# Designing a nanobody against Daphnia LYR motif-containing protein 2

A lone tryptophan stands out on the mostly helical surface of our target, LYR motif-containing protein 2 from Daphnia. Around it lies a mix of hydrophobic, amide and charged side chains, which a 119-residue nanobody has to accommodate. Every structure and outcome here is computed, and none has been confirmed by experiment.

Target sequence: MSSRIPKKVLTLKQFMLRQEVLNLYREVLRTAQKLDGDQKSEIIKWARSDFETHRSQTNEETIRGLLINGRQMVKELQSTIKKTM

Starting nanobody: QVQLVESGGGLVQAGGSLRLSCTASGRGFRILNMAWFRQAPGKEREFLATVGWSGGSIYYMDSVKGRFTISRDKGKNTVYLQMDSLKPEDTAVYYCTAVILGRRLRNYWGQGTQVTVSS

Backbone model:
């Protein structure tokens, strides 16, 4: 009699969502690299805090909403940095 | 230093409408985006819609697309959520949020406003 505990297997969609979250985080870090000093440090600190706050989130709809809102914010941040350079 | 103040919640019959407002108070800061979330009892906070402050691009979750409309008034630092064709399932506390650049980059949340949709 086989007694097998099922492994948790990420679906392709769950895997892709996790990659999208990581890519968004990396995009914020890349954007911050265009800045110097305290401003760069503050944006990186914010990004890590925001990422850590939501890293345990498993609900797909919640993650999608956070990605949509986050991508919107990153676009605006990039525009703001461009104006001050 | 920055505060988000929501208004416009209340009790409404199914099929009705409400308009929520949220104003960011203060000066010397730059709003990057504003967004609406909601939280029904026993559920996680749910993203609804977002608007970019400078560019004005708008995104909705599918659950509210076509029924809810987000807009902004840059001069008043105010975001709106027009909610039409309300259903009992829309009953929740509605929160406005903003990512704001001042001395620091921070997420801000309002205190929330209750929306109750009766059948």
């Amino acid at each position: 009699m086989s007694s097998r505990i099922p492994k948790k297997v990420l679906t392709l969609k769950q895997f892709m969502l996790r990659q999208e979250v990581l890519n968004l985080y990396r995009e914020v870090l890349r954007t911050a690299q265009k800045l110097d000093g305290d401003q760069k440090s503050e944006i990186i600190k914010w990004a890590r805090s925001d990422f850590e706050t939501h890293r345990s989130q498993t609900n797909e709809e919640t993650i999608r909403g956070l990605l949509i809102n986050g991508r919107q914010m990153v676009k605006e941040l990039q525009s703001t940095i461009k104006k001050t350079m | 230093q920055v505060q988000l103040v929501e208004s416009g919640g209340g009790l409404v019959q199914a099929g009705g409408s409400l308009r929520l407002s949220c104003t960011a108070s203060g000066r010397g800061f730059r709003i990057l985006n504003m967004a609406w979330f909601r939280q029904a009892p026993g559920k996680e906070r749910e993203f609804l819609a977002t608007v970019g402050w400078s560019g004005g691009s708008i995104y909705y979750m599918d659950s509210v697309k076509g029924r809810f409309t987000i807009s902004r008034d840059k001069g008043k630092n105010t975001v709106y959520l027009q909610m039409d064709s309300l259903k009992p399932e829309d009953t929740a506390v509605y929160y406005c949020t903003a990512v704001i650049l001042g001395r620091r980059l921070r997420n801000y949340w309002g205190q929330g406003t209750q929306v109750t949709v009766s059948s």

Numbering runs sequentially along each chain, with no antibody scheme. All mutations are in the nanobody, and each variant is built on and compared with the template, meaning the best design so far.

## Variant 1

We begin with serine 57 to isoleucine in CDR2 and leucine 105 to tyrosine in CDR3. Ser57 hydrogen-bonds to target Gln72, while Leu105 rests against target Ile43 and Trp46.

Predicted binding trails the template's. Tyr105 keeps both contacts and adds target Leu77, but Ile57 loses the hydrogen bonds, and binder Arg30 leaves target Thr80. Either mutation could be responsible.

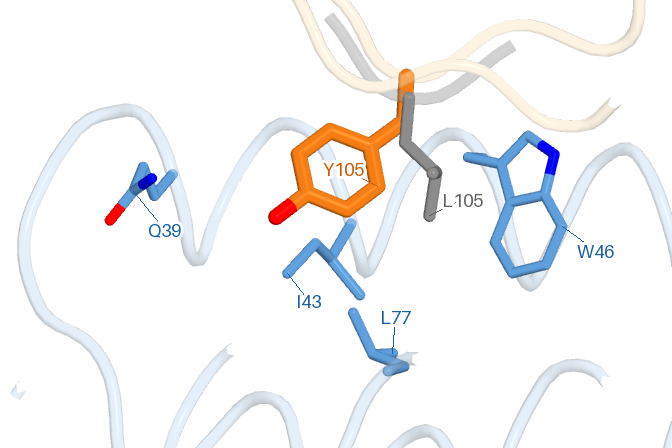
Leucine 105 to tyrosine by target Ile43, Trp46 and Leu77, with the old side chain gray, the new one orange and target residues blue. Only one of the repeated predictions is pictured each time, with dashes for its possible hydrogen bonds; the discussion ignores those that don't recur across predictions.

## Variant 2

Glycine 55 to glutamate changes a CDR2 residue whose backbone hydrogen-bonds to target Glu76.

The calculation suggests unchanged binding. Glu55 preserves that bond and adds one to target Ser79, a gain perhaps offset by bringing two acids together.

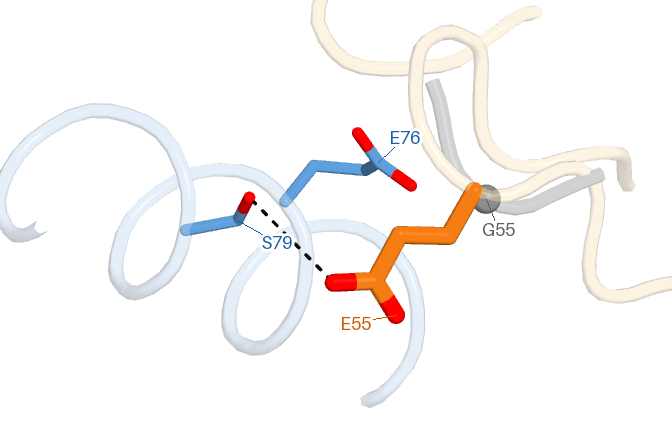
Glycine 55 to glutamate, with target Glu76 and Ser79.

## Variant 3

Arginine 104 to serine removes a CDR3 side chain that forms a salt bridge with target Glu42.

Applied to the template, it is predicted to favor binding, so this becomes the new template. Ser104 sits against Glu42, while a few contacts elsewhere disappear, including some with target Trp46. The contacts don't explain the gain, though exposed salt bridges often contribute little because water competes for both charges.

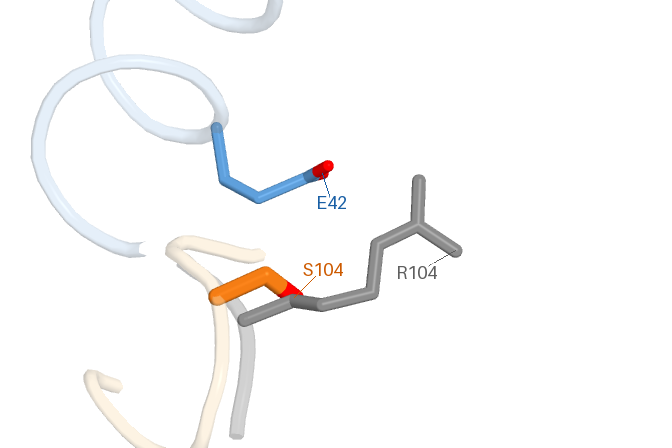
Arginine 104 to serine beside target Glu42.

## Variant 4

Serine 54 to aspartate comes with tyrosine 59 to tryptophan, both in CDR2. Ser54 hydrogen-bonds to target Glu76 and Lys83; Tyr59 lies against target Ile68 and Gln72 and hydrogen-bonds to Lys75.

My guess from the modelling is weaker binding. The nanobody shifts, those hydrogen bonds vanish, and Trp59 meets target Glu61, Gly65 and Ile68. Repulsion between Asp54 and target Glu76, or the larger ring, could be the cause.

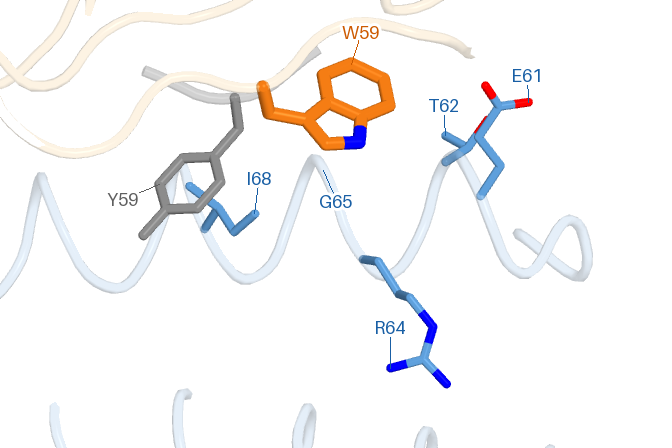
Tyrosine 59 to tryptophan near target Glu61, Gly65 and Ile68, with the old binder overlaid on the new pose.

## Variant 5

Also in CDR2, take threonine 50 to serine and glycine 52 to asparagine. Thr50 hydrogen-bonds to target Asn69 and contacts Gln72, while Gly52 only skims target Gln72 and Glu76.

Introduce both and you get a large predicted decline in binding. Ser50 keeps Asn69 but loses Gln72, whose backbone now bonds to Asn52. Binder Leu32 also loses target Met73. Removing a methyl and adding bulk nearby may spoil a close fit.

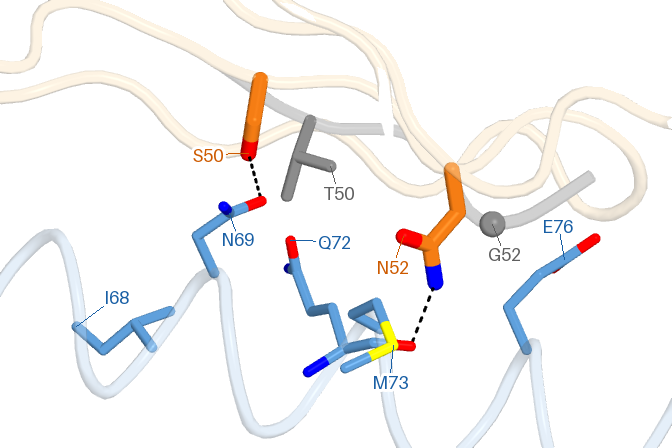
Threonine 50 to serine and glycine 52 to asparagine, with target Asn69, Gln72 and Met73.

## Variant 6

This pairs arginine 30 to glutamate in CDR1 with leucine 101 to valine in CDR3. Arg30 leans on target Thr80; Leu101 lightly brushes target Gln39, Ile43, Leu77 and Thr80.

Modelled binding falls far behind the template's. Glu30 hardly reaches Thr80, and Val101 only grazes Gln39. Shorter side chains or the reversed charge could matter, but the pair can't be separated.

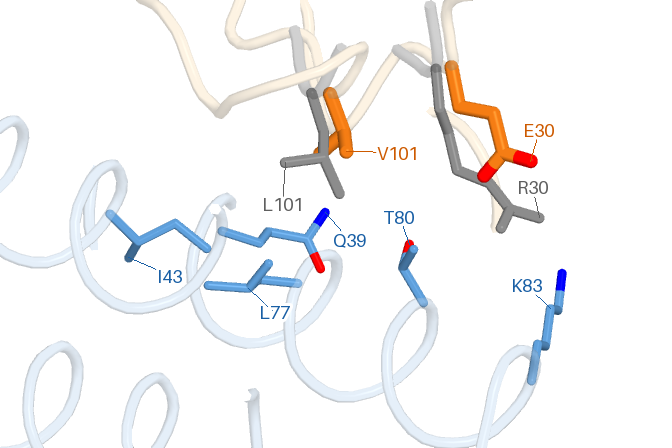
Leucine 101 to valine and arginine 30 to glutamate, with target Gln39, Ile43, Leu77 and Thr80.

## Variant 7

Next are leucine 32 to lysine in CDR1 and serine 54 to arginine. Leu32 nestles against target Met73, Glu76 and Leu77, and Ser54 bonds to target Glu76 and Lys83.

The prediction points to much poorer binding, with no reliable placement of the nanobody. Putting a charge against methionine and leucine is plausibly costly, although Arg54 may contribute.

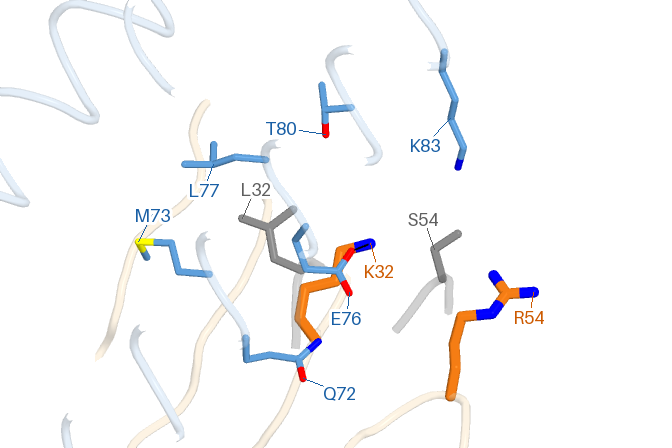
Leucine 32 to lysine and serine 54 to arginine, with target Met73, Glu76, Leu77 and Lys83.

## Variant 8

Leucine 101 to aspartate puts an acid in place of the side chain that brushes target Ile43, Leu77 and their neighbors.

On this template, it is expected to disfavor binding. Asp101 finds no lasting partner, and binder Arg30 and Leu32 lose contacts, despite gains at target Trp46 and Glu42. Leucine's light hydrophobic touch may help seat the neighboring loop.

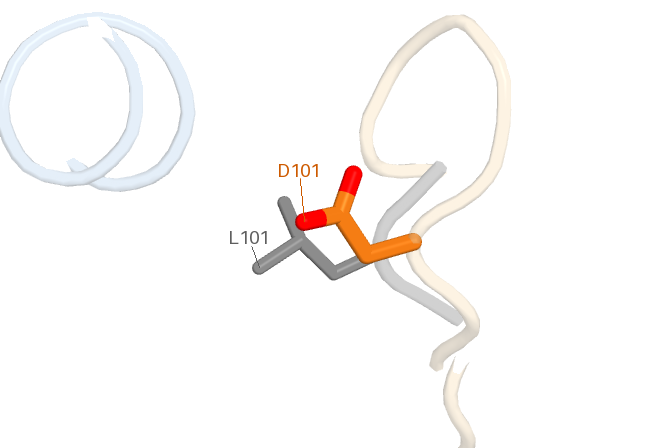
Leucine 101 to aspartate, with the old binder overlaid on the new pose and no target residue close enough to draw.

## Variant 9

Glycine 52 to leucine joins arginine 106 to tyrosine in CDR3. Gly52 skims target Gln72 and Glu76, and Arg106 just reaches target Trp46.

I would expect greatly weakened binding, and the model settles on no trustworthy arrangement. As in variant 5, position 52 may lack room for a side chain, but neither variant tests it alone.

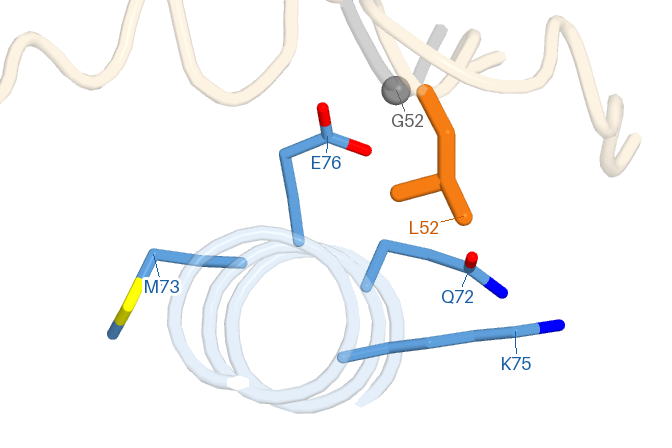
Glycine 52 to leucine by target Gln72, Met73 and Glu76.

## Variant 10

Now take isoleucine 58 to threonine in CDR2 and valine 99 to tyrosine in CDR3. Ile58 grazes target Gln72, and Val99 contacts target Met73.

Make both and you get a predicted improvement in binding, so both enter the template. Thr58 stays marginal, while Tyr99 spans target Trp46 and Met73. Aromatic rings pack well against both, making tyrosine the likelier contributor, though that is an inference.

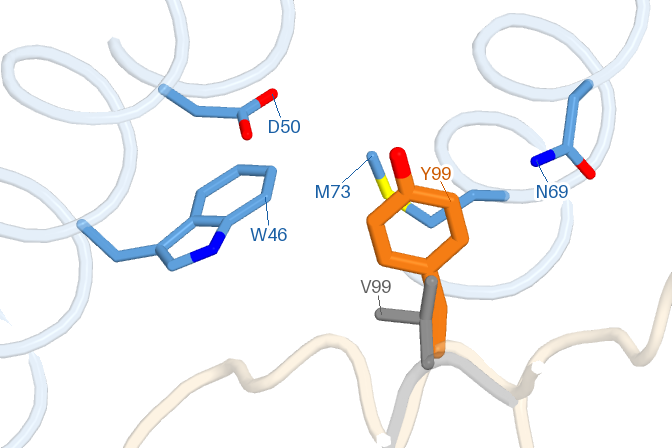
Valine 99 to tyrosine, with target Trp46 and Met73.

## Variant 11

Tyrosine 99 to isoleucine replaces the ring spanning target Trp46 and Met73, leaving binder Thr58 in place.

Computed binding is below the template's. Ile99 keeps Met73 but misses Trp46, and binder Leu105 regaining target Ile43 doesn't compensate. This supports a role for the ring's reach.

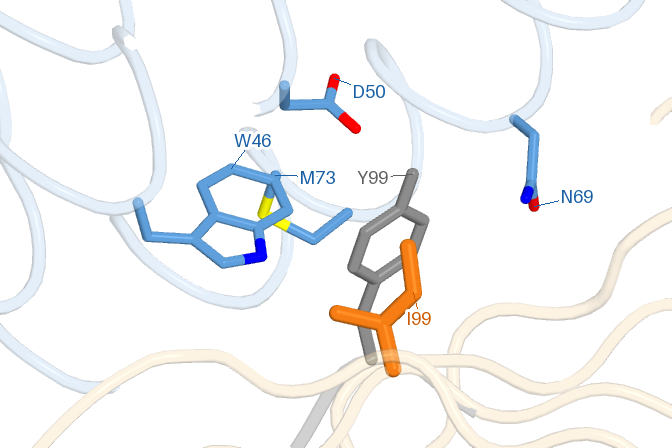
Tyrosine 99 to isoleucine, with target Trp46 and Met73.

## Variant 12

Arginine 30 to histidine accompanies glycine 102 to tyrosine in CDR3. Arg30 contacts target Thr80, and Gly102's backbone hydrogen-bonds to target Gln39.

The modelling suggests poorer binding. The nanobody docks differently, with His30 making no consistent contact and Tyr102 against target Val21, Phe51, Ile63 and Leu67. The original arrangement may not accommodate the ring, though His30 could share the blame.

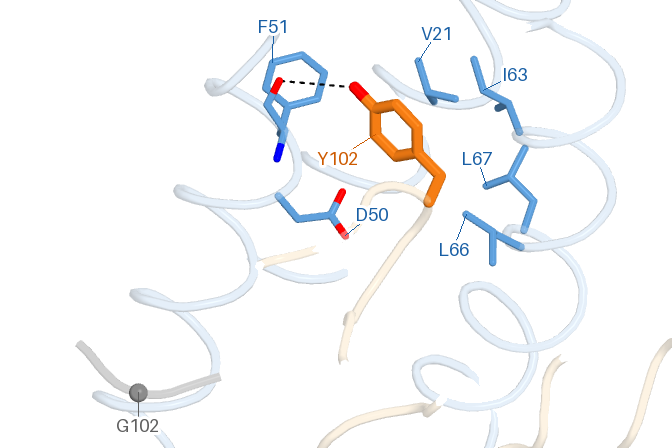
Glycine 102 to tyrosine among target Val21, Phe51, Ile63 and Leu67, with the old binder overlaid on the new pose.

## Variant 13

Serine 54 to glycine trims a residue that, in the current template, bonds to target Glu76 through its backbone.

The mutation is predicted to be neutral for binding. Gly54 keeps the bond, so the hydroxyl appears dispensable.

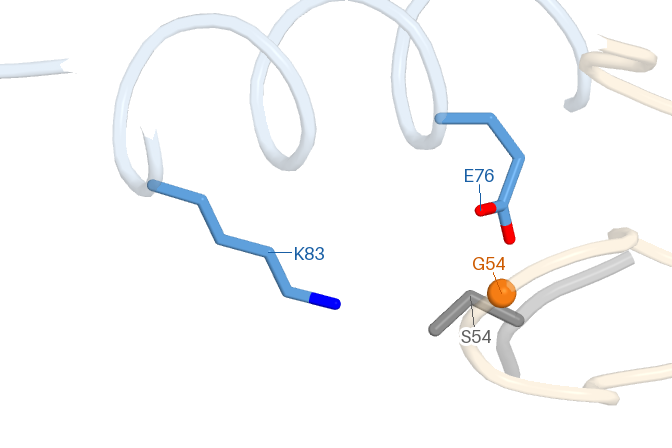
Serine 54 to glycine, with target Glu76 and Lys83.

## Variant 14

Glycine 55 to serine alters the neighboring backbone link to target Glu76.

My guess from the prediction is that binding stays about the same. Ser55 adds a side-chain bond to Glu76, while binder Tyr59 loses target Gln72. As with glutamate, the retained backbone bond seems to be what counts.

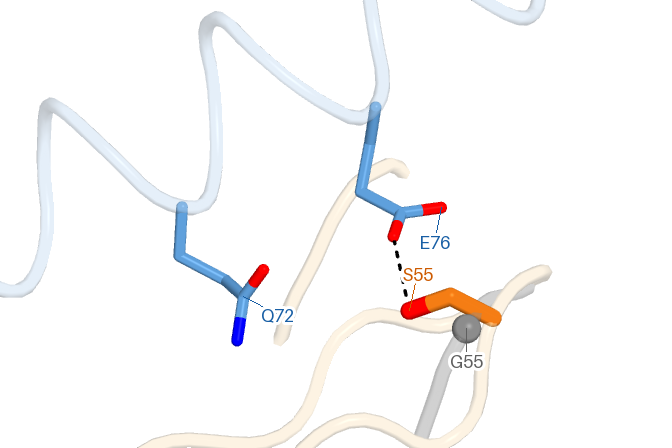
Glycine 55 to serine, with target Gln72 and Glu76.

## Variant 15

Asparagine 33 to arginine in CDR1 comes with arginine 103 to tyrosine in CDR3. Asn33 hydrogen-bonds to target Asn69's side chain and backbone and contacts Gln72 and Met73. Arg103 grazes target Gln39 and Glu42.

Together they give a steep drop in predicted binding. Arg33 gains a salt bridge with target Glu76 but loses the Asn69 hydrogen bonds, and binder Phe47, Thr50 and Ser54 lose contacts. Tyr103 meets target Asp38 and Glu42. Disrupting the polar center looks costly, but either mutation could drive this.

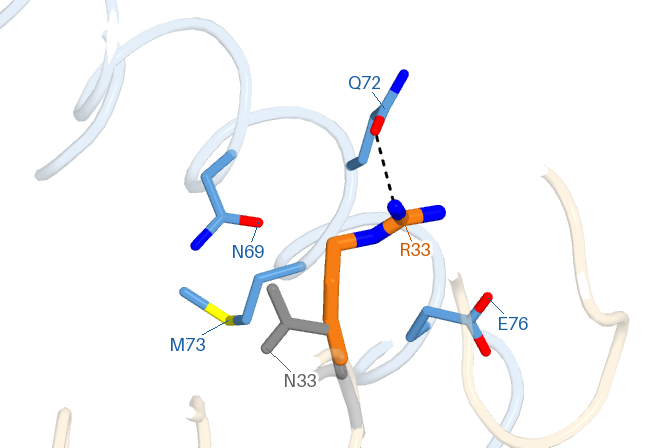
Asparagine 33 to arginine, with target Asn69, Gln72, Met73 and Glu76.

## Variant 16

Valine 51 to isoleucine enlarges a CDR2 residue in faint contact with target Gln72.

Predicted binding resembles the template's. Ile51 is equally peripheral, so its extra carbon probably has little to do at the interface.

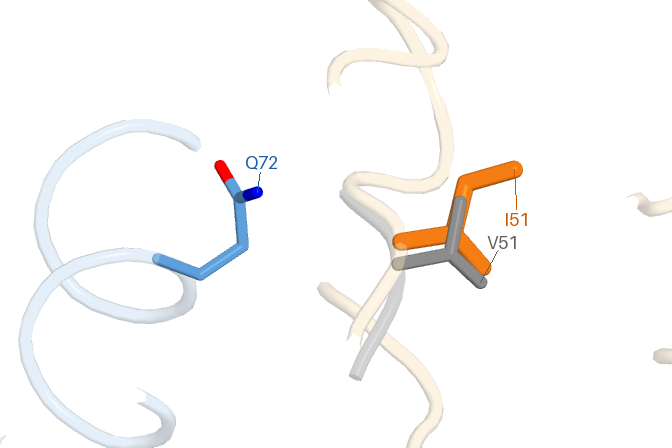
Valine 51 to isoleucine near target Gln72.

## Variant 17

Serine 57 to tyrosine puts a ring on a residue whose backbone bonds to target Gln72.

The calculation indicates essentially unchanged binding. Tyr57 keeps that bond, unlike the isoleucine in variant 1, suggesting that bulk is tolerated while the backbone stays engaged.

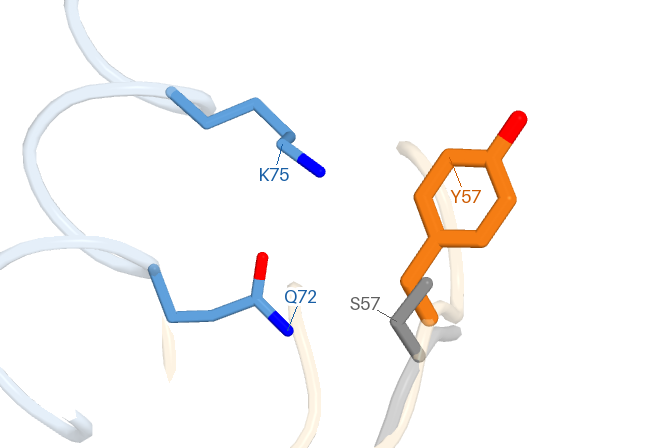
Serine 57 to tyrosine, with target Gln72 and Lys75.

## Variant 18

Arginine 103 to isoleucine removes the charge that grazes target Gln39 and Glu42.

Applied to the template, it is predicted to disfavor binding strongly. The nanobody adopts another orientation, with Ile103 against target Val21. Arginine's faint contacts don't explain so large a loss, but attraction to nearby acids might, which would also fit variant 15.

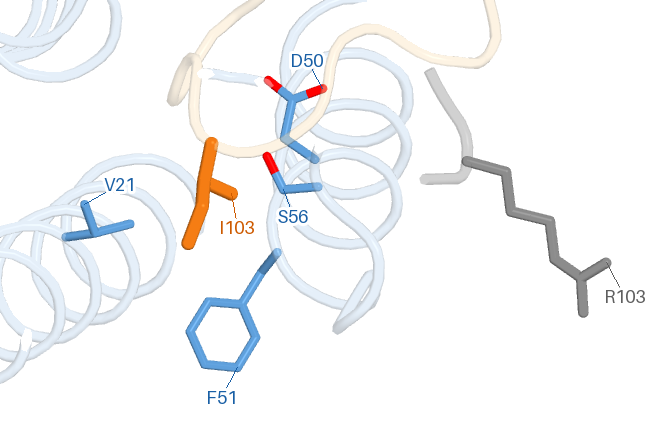
Arginine 103 to isoleucine by target Val21, with the old binder overlaid on the new pose.

## What the predictions favor

The best design is variant 10, carrying isoleucine 58 to threonine, valine 99 to tyrosine and arginine 104 to serine. Its modelled interface is confident, and its predicted binding is far better than the starting nanobody's.

Final sequence: QVQLVESGGGLVQAGGSLRLSCTASGRGFRILNMAWFRQAPGKEREFLATVGWSGGSTYYMDSVKGRFTISRDKGKNTVYLQMDSLKPEDTAVYYCTAYILGRSLRNYWGQGTQVTVSS

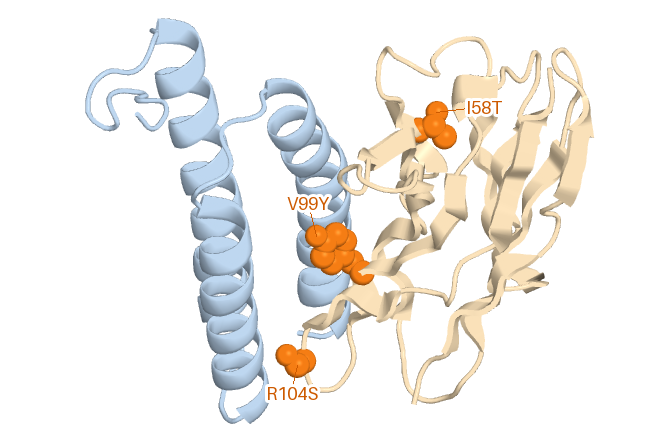
The final complex, with the target pale blue, the binder pale orange and side chains changed from the start as orange spheres.

The predictions favor hydrophobic cover for target Trp46, Met73 and Leu77: an aromatic ring at binder position 99, supported by leucines at 32, 101 and 105. Target Asn69 and Gln72 appear to suit compact polar partners, binder Asn33 and Thr50, with Phe47 and Tyr59 packing alongside. Binder positions 54, 55 and 57 work through backbone bonds to target Glu76 and Gln72 and tolerate some substitution. Near target Glu42, serine is favored at binder position 104 and arginine at 103.

Avoid an acid at binder position 101, a shorter branched side chain at 99 and isoleucine at 103. On the weaker evidence of paired mutations, keep binder Arg30, Gly52 and Gly102, and keep charge away from 32. Extra hydrogen bonds or salt bridges do not by themselves improve predicted binding to this target.